# Designing a nanobody against a Streptomyces MarR family regulator

Target, a MarR family transcriptional regulator from Streptomyces: MLGEMVLNFMAAHPDEAFTATAISRSIERSSGAIANSLVTLAKRGTVRQVTDQPRRYQYVPAQDASSATAGN

Starting nanobody: QVQLVESGGGLVQAGGSLRLSCAASGFTSTSKMAWWYRQAPGKEREWVAAISLRFDMTWYADSVKGRFTISRDNAKNTVYLQMNSLKPEDTAVYYCNVLFEDSGGNRWTYWGQGTQVTVSA

A model of the two together, with the target as the first chain:
Amino acid sequence: MLGEMVLNFMAAHPDEAFTATAISRSIERSSGAIANSLVTLAKRGTVRQVTDQPRRYQYVPAQDASSATAGN
Amino acid sequence: QVQLVESGGGLVQAGGSLRLSCAASGFTSTSKMAWWYRQAPGKEREWVAAISLRFDMTWYADSVKGRFTISRDNAKNTVYLQMNSLKPEDTAVYYCNVLFEDSGGNRWTYWGQGTQVTVSA
Repeated sequence: MLGEMVLNFMAAHPDEAFTATAISRSIERSSGAIANSLVTLAKRGTVRQVTDQPRRYQYVPAQDASSATAGN
Repeated sequence: QVQLVESGGGLVQAGGSLRLSCAASGFTSTSKMAWWYRQAPGKEREWVAAISLRFDMTWYADSVKGRFTISRDNAKNTVYLQMNSLKPEDTAVYYCNVLFEDSGGNRWTYWGQGTQVTVSA
């Protein structure tokens, strides 16, 4: 549940990179729990760590199904 | 076959209102998220609003906050954008984008064709 909330928030802002603290302020959940969720989401490939100090993560866009048919 | 159809665009005077619709068909699973984007002539496409369909969480670009409301009707598989207090700078083609997740966990997005909104001074 929290992981999906975090992913949905980041997907709503796909061009931005976030710390766990920034996400915590936006969805009003524990930053520690969010940090754990981000690690899990990154292992699944749905977000990507883009900086290290501080750790910032960014949404990995889902596959665009509609453009595949238009391009041919 | 999956289709997203936007409607509700048109010509309106500044200060007016429009309600855009994005109807989804051809899906067997629930959508996860939806977005509205817009693109004005000569500009890059910009994000306007987003909704998490599971959690009913909404987010807005600063330029539209307080004027636009994203919502949905689960029974109709439709996402809306209520646009109030429209300004000439809101003139653009508005696109909906919807995220689906299949049973295998694969995530897919679909785009509508767009609907024109024109706000005259």

The site had two parts. The nanobody's CDR1 and CDR2 loops met the target's N-terminal helix, around Glu4, Met5, Asn8, Phe9, Ala11 and Ala12. CDR3 ran alongside the target's Tyr59 to Ala65, pairing backbone to backbone with Gln63 and Ala65.

Residues are numbered sequentially along each chain, not by an antibody scheme. All structures and outcomes here were computed, and none was measured. Each trial changed the parent, meaning the best design up to that point.

## 1. S52V, W59L and Y110F

In the binder's CDR2, Ser52 hydrogen-bonded to the target's Asn8, and Trp59 lay across Asn8, Phe9, Ala12 and His13. Tyr110, in CDR3, rested on the target's Ala65.

The variant ranked higher and became the parent. Val52 touched the target's Glu4 and Asn8, Leu59 settled among Met5, Phe9 and Ile27, and Phe110 stayed on Ala65. In CDR1, Met33 traded the target's Ala11 and Ala12 for Glu4 and Leu7, Trp35 gained a hydrogen bond to the Asn8 backbone, and Lys32 lost its salt bridge to Glu4. Better hydrophobic contact along the helix may explain the gain, though no single change could be credited.

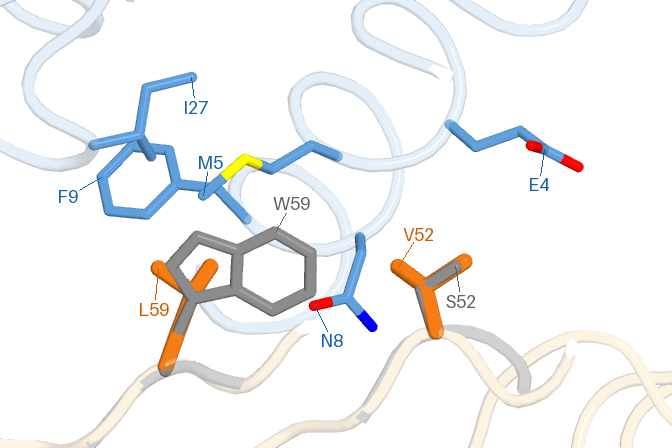
W59L and S52V beside the target's Glu4, Met5, Asn8, Phe9 and Ile27, with the old binder laid onto the new pose (old side chains gray, new ones orange, target blue). These views use one predicted model apiece and draw its polar contacts as dashes; some don't hold up in repeat predictions, and the text doesn't count them.

## 2. L99W

The binder's Leu99, in CDR3, only grazed the target's Tyr59 and Ala62.

Tryptophan scored far below the parent and was dropped. No reliable complex was predicted, perhaps because the large indole ring did not fit between CDR3 and the target.

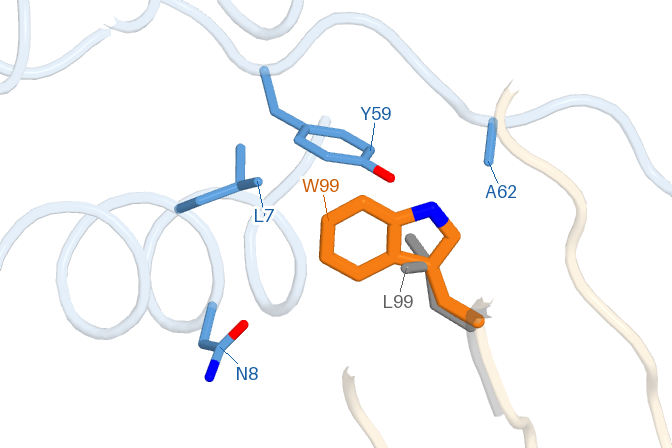
L99W near the target's Leu7, Asn8, Tyr59 and Ala62.

## 3. L59W and T109D

The binder's Leu59 contacted the target's Met5, Phe9 and Ile27. Thr109 touched the target's Ala62 and made backbone hydrogen bonds with Gln63 and Ala65.

The pair came out far behind in the prediction, with no dependable pose, and was discarded. Aspartate favors an extended backbone less than threonine does, and its charge might be repelled by the target's Asp64, but the tryptophan could also have contributed.

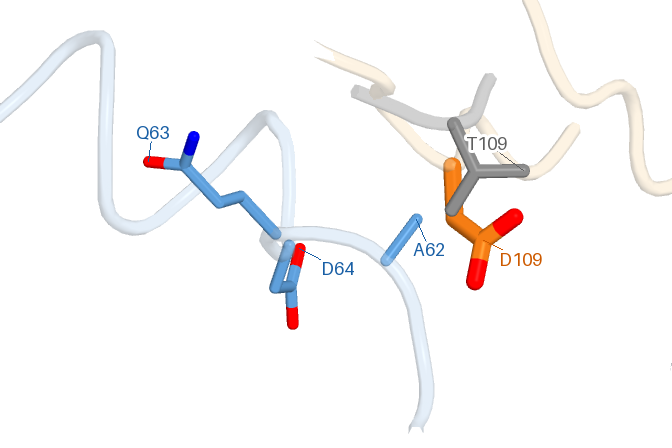
T109D beside the target's Ala62, Gln63 and Asp64.

## 4. I51L, N106D and R107L

The binder's Ile51 and Asn106 brushed the target's Asn8 and Gln63, respectively. Arg107 lay against the target's Thr46 and Ala62, hydrogen-bonded to Tyr59 and the Val60 backbone, and paired its own backbone with Gln63.

This variant ranked far lower, could not be placed confidently, and was set aside. Leucine cannot make arginine's side-chain hydrogen bonds, a plausible cost that was not separated from the other changes.

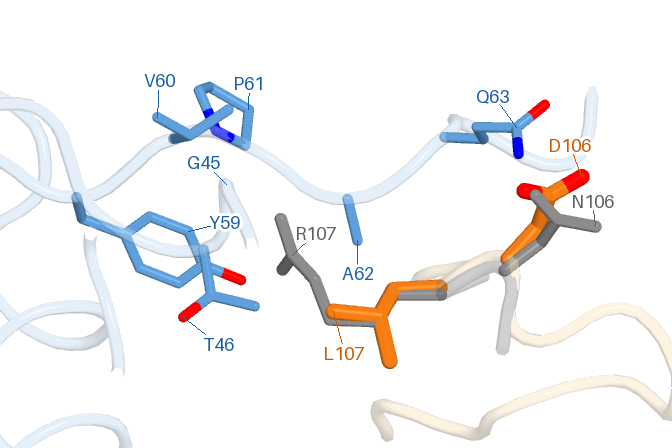
R107L and N106D near the target's Thr46, Tyr59, Val60, Ala62 and Gln63, with the variant laid onto the parent's pose.

## 5. N106L

The binder's Asn106, in CDR3, had only a glancing contact with the target's Gln63.

Predicted affinity was far lower, the pose was uncertain, and the parent stayed. So faint a contact does not explain the loss. Asparagine often supports turns, so it may have been shaping CDR3.

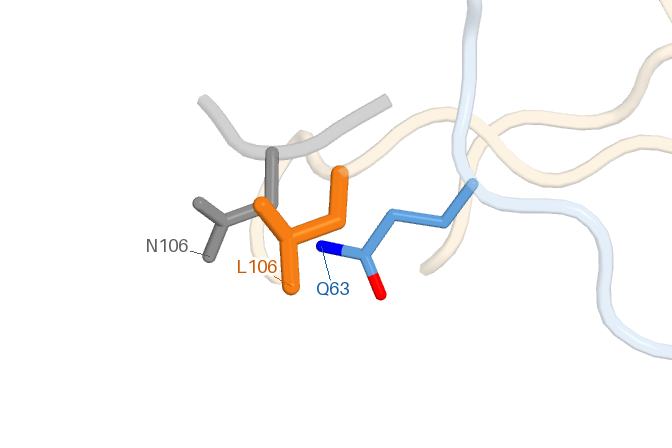
N106L beside the target's Gln63.

## 6. W108F, T109D and F110Y

The binder's Trp108 covered the target's Gln63 and Ala65, Thr109 paired with their backbone, and Phe110 leaned on Ala65.

The combination scored far below the parent, yielded no trustworthy pose, and was not kept. It shared T109D with trial 3, which cast suspicion on the aspartate without isolating it. The smaller ring at 108 may also have covered less of the target.

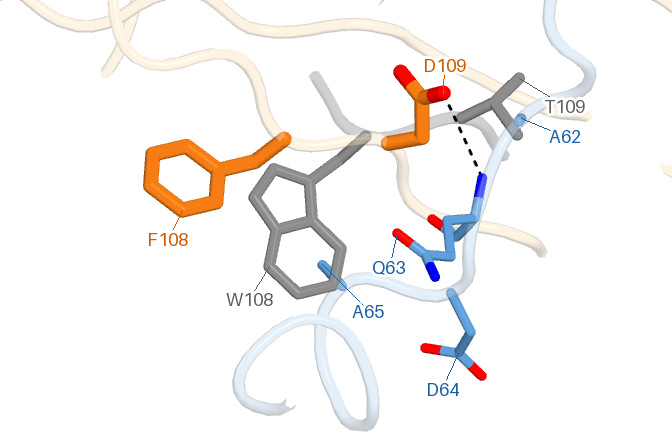
T109D and W108F along the target's Ala62, Gln63, Asp64 and Ala65.

## 7. L99Y and W108Y

The binder's Leu99 sat at the edge of contact with the target's Tyr59 and Ala62, while Trp108 rested on Gln63 and Ala65.

The tyrosines ranked far lower and were dropped, with no convincing complex to inspect. An aromatic ring at 99 may have fitted poorly, as in trial 2, but the change at 108 could not be excluded.

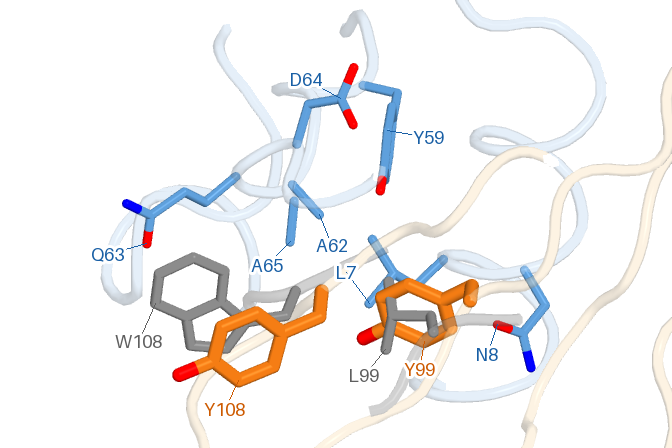
W108Y and L99Y near the target's Leu7, Asn8, Tyr59 and Ala62 to Ala65.

## 8. V52S and L59W

These changes restored the starting CDR2. The binder's Val52 had touched the target's Glu4 and Asn8, and Leu59 had touched Met5, Phe9 and Ile27.

The reversal came out behind in the prediction, so the parent stood. The pose shifted: Ser52 regained its hydrogen bond to the target's Asn8, Trp59 lay on Phe9, Ala12 and His13, and the binder's Met33 returned to Ala11 and Ala12. Since Phe110 remained, the comparison showed that Val52 and Leu59 helped as a pair, probably by seating the binder better on the helix.

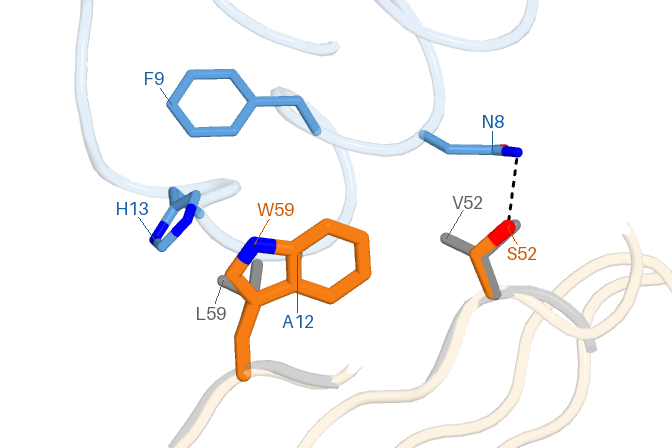
L59W and V52S beside the target's Asn8, Phe9, Ala12 and His13, with the old binder laid onto the new pose.

## 9. A50G and L59Q

The binder's Ala50, in CDR2, just reached the target's Asn8. Leu59 occupied the hydrophobic patch of the target's Met5, Phe9 and Ile27.

This variant scored above the parent and replaced it. Gly50 still only skimmed Asn8. Gln59 kept contact with Met5 and Phe9, lost Ile27, and hydrogen-bonded to Asn8 and the Met5 backbone. Either the new bonds or the room left by glycine could have accounted for the gain.

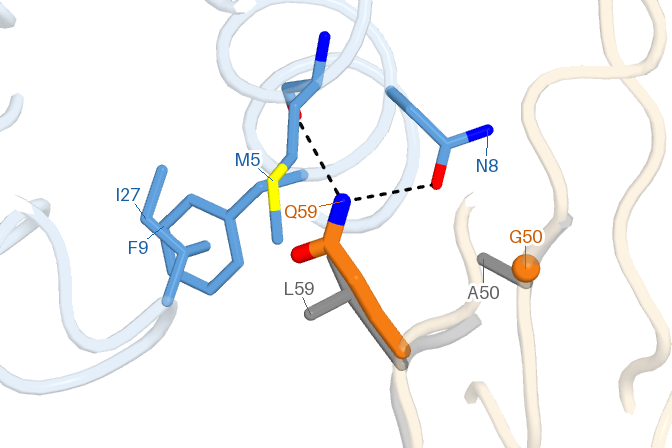
L59Q and A50G near the target's Met5, Asn8, Phe9 and Ile27.

## 10. V52A, F55V and T109L

The binder's Val52 contacted the target's Glu4 and Asn8, and Phe55, also in CDR2, touched Met1. Thr109 lay against the target's Asp64 while pairing with the backbone of Gln63 and Ala65.

Predicted affinity was far lower, and the changes were discarded. Ala52 lost Asn8, Val55 touched Glu4 instead of Met1, and Leu109 met Ala62 while keeping the backbone bonds. Thinner contact with the helix or a poorer fit at 109 may have been responsible.

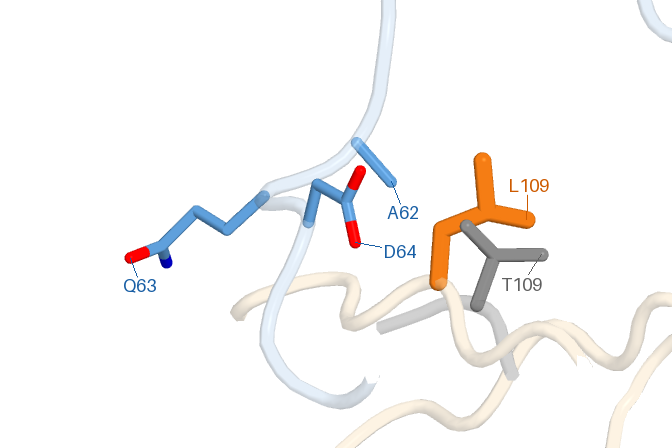
T109L beside the target's Ala62, Gln63 and Asp64.

## 11. Q59L

The binder's Gln59 touched the target's Met5 and Phe9 and hydrogen-bonded to Asn8 and the Met5 backbone.

Leucine ranked higher, giving a new parent. It contacted Met5, Asn8, Phe9 and Ile27, and the binder's Trp35 gained a further hydrogen bond to Asn8. This patch apparently preferred hydrophobic contact to glutamine's polar bonds.

The new parent differed from that of trial 1 only by A50G, so the gain in trial 9 could now be assigned to glycine. Removing the methyl group may have let the helix sit closer.

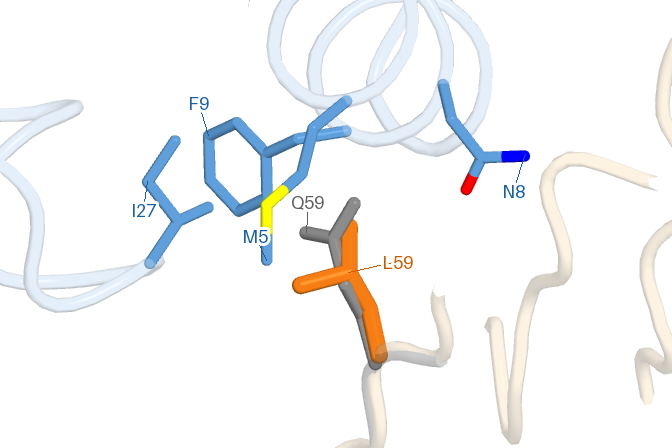
Q59L among the target's Met5, Asn8, Phe9 and Ile27.

## 12. V52L

The binder's Val52 lay between the target's Glu4 and Asn8, a helical turn apart.

The variant scored below the parent and was not kept. Leu52 additionally reached the target's Met5, but the binder's Leu59 lost its own contact there. The longer side chain seemed to compete with its neighbor for the same surface.

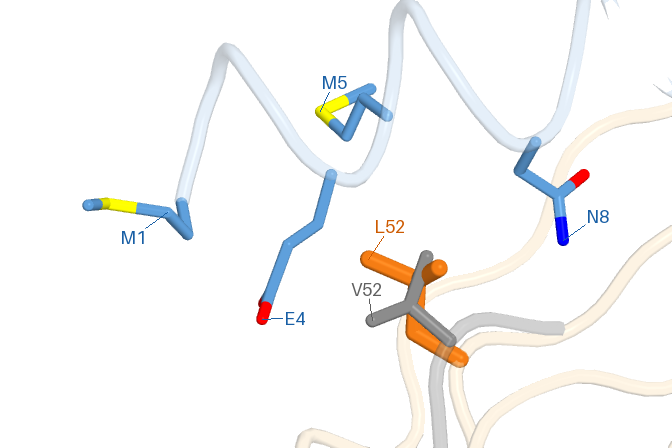
V52L near the target's Met1, Glu4, Met5 and Asn8.

## 13. F55V

The binder's Phe55 rested on the target's Met1 and Glu4, at the start of the helix.

The variant ranked about level with the parent, which was retained. Val55 touched only Met1, while the binder's Arg54 gained a salt bridge to Glu4, possibly offsetting the lost ring. This made V52A or T109L the likelier cause of the loss in trial 10, although the parent there was different.

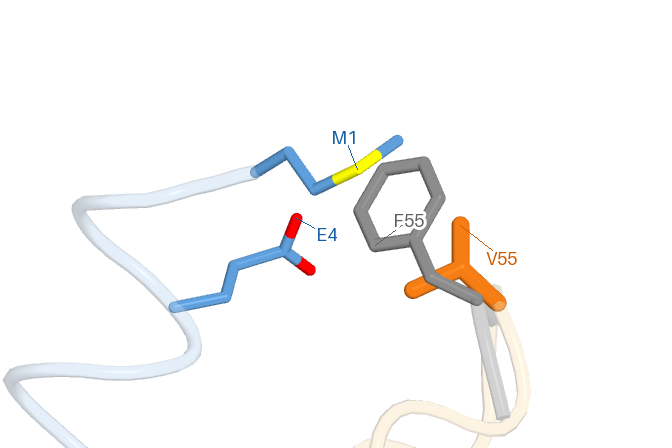
F55V beside the target's Met1 and Glu4.

## 14. L99V

The binder's Leu99 still made only light contact with the target's Tyr59 and Ala62.

Valine came out far behind in the prediction and was dropped. It sat against the target's Ala62, while the binder's Met33 lost Glu4, small differences that hardly explain the result. With both larger and smaller replacements faring badly, leucine's particular shape may have supported the binding loops.

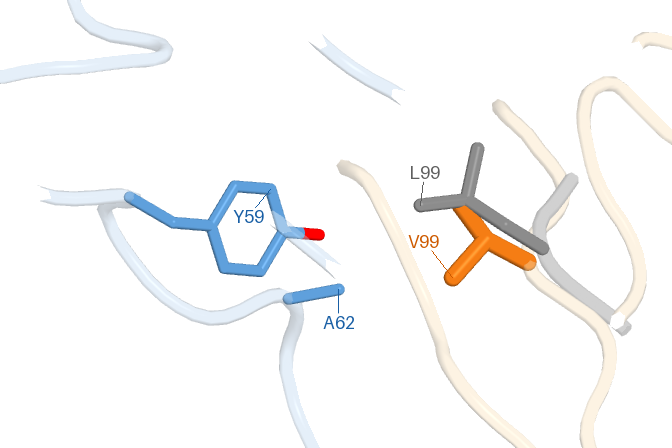
L99V near the target's Tyr59 and Ala62.

## 15. L99F, R107G and W108L

The binder's Leu99 skirted the target's Tyr59 and Ala62, Arg107 hydrogen-bonded to Tyr59, Val60 and Gln63, and Trp108 covered Gln63 and Ala65.

This set ranked far lower, with no credible pose, and the parent remained. L99F disturbed a sensitive position, while the other changes removed arginine's side chain and tryptophan's broad surface. Any of them could have unsettled CDR3.

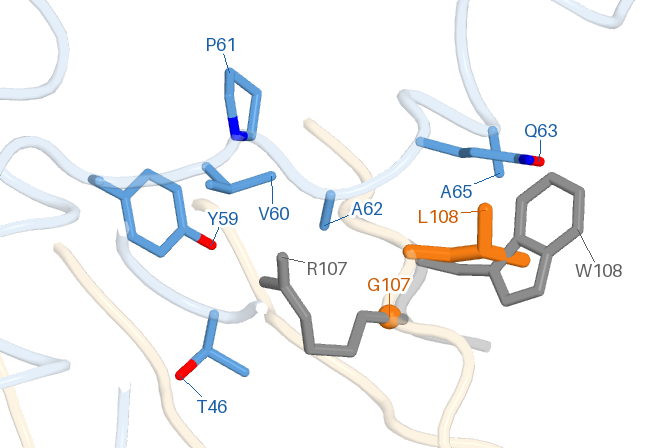
R107G and W108L near the target's Thr46, Tyr59, Val60, Ala62, Gln63 and Ala65, with the variant laid onto the parent's pose.

## 16. W35Q, F55H and W108L

The binder's Trp35 hydrogen-bonded to the target's Asn8 and lay against Asn8, Ala11 and Ala12. Phe55 touched the target's Met1 and Glu4, and Trp108 touched Gln63 and Ala65.

The variant scored far below the parent and was set aside, its placement unresolved. Losing a tryptophan from each part of the site may have removed too much contact surface, though no change was isolated.

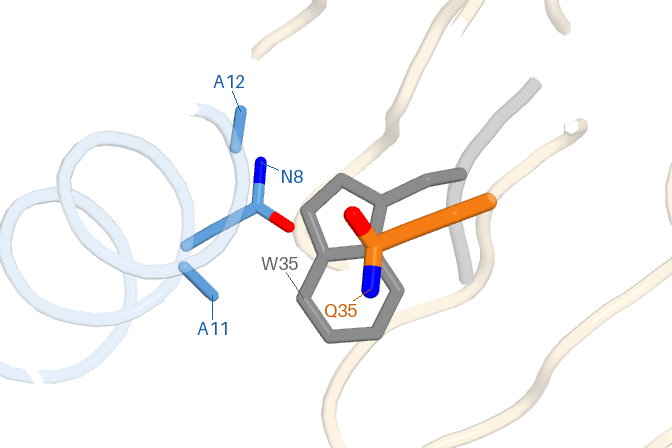
W35Q beside the target's Asn8, Ala11 and Ala12.

## 17. F55I, R107D and W108K

The binder's Phe55 met the target's Met1 and Glu4, Arg107 bonded to Tyr59, Val60 and Gln63, and Trp108 lay over Gln63 and Ala65.

Predicted affinity was far lower, no reliable pose emerged, and the parent was kept. Since position 55 had tolerated valine, the CDR3 changes were the likelier cause. Aspartate lacks arginine's reach and hydrogen-bond donors, and lysine lacks tryptophan's flat face.

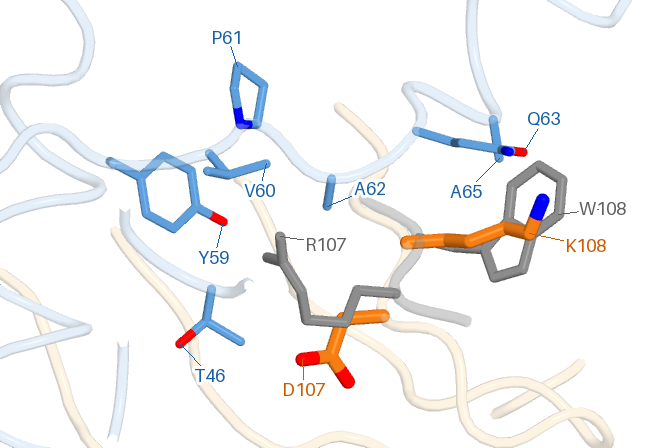
R107D and W108K near the target's Thr46, Tyr59, Val60, Ala62, Gln63 and Ala65, with the variant laid onto the parent's pose.

## What the target wants from a binder

The best design came from trial 11 and carried A50G, S52V, W59L and Y110F. It ranked far higher than the start, with a confidently predicted interface.

Its sequence: QVQLVESGGGLVQAGGSLRLSCAASGFTSTSKMAWWYRQAPGKEREWVAGIVLRFDMTLYADSVKGRFTISRDNAKNTVYLQMNSLKPEDTAVYYCNVLFEDSGGNRWTFWGQGTQVTVSA

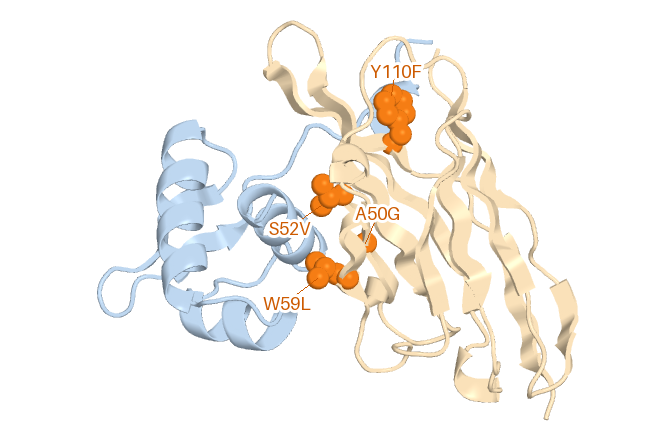
The whole final complex, with the target pale blue, the binder pale orange and side chains that differ from the start as orange spheres.

Along the target's helix, the predictions favored compact, nonpolar binder residues: leucine at 59 for the patch of Met5, Phe9 and Ile27, valine at 52 against Glu4 and Asn8, and glycine at 50. The binder's Met33 and Trp35 completed this face, with Trp35 hydrogen-bonding to the target's Asn8. Position 55 accepted either phenylalanine or valine.

Along the target's Tyr59 to Ala65, the predictions favored keeping the binder's Arg107 for its long hydrogen-bonding side chain, Trp108 for its broad ring, and Thr109 in the backbone pairing. These were only changed in combinations, so their individual importance remained uncertain, and Phe110 was never shown to help by itself.

The predictions argued against lengthening the binder's Val52 to leucine, putting glutamine in place of Leu59 and, less certainly, placing aspartate at 109. They also favored leaving Leu99 and Asn106 alone: both had little contact with the target, yet every single change tried at either position ranked far lower.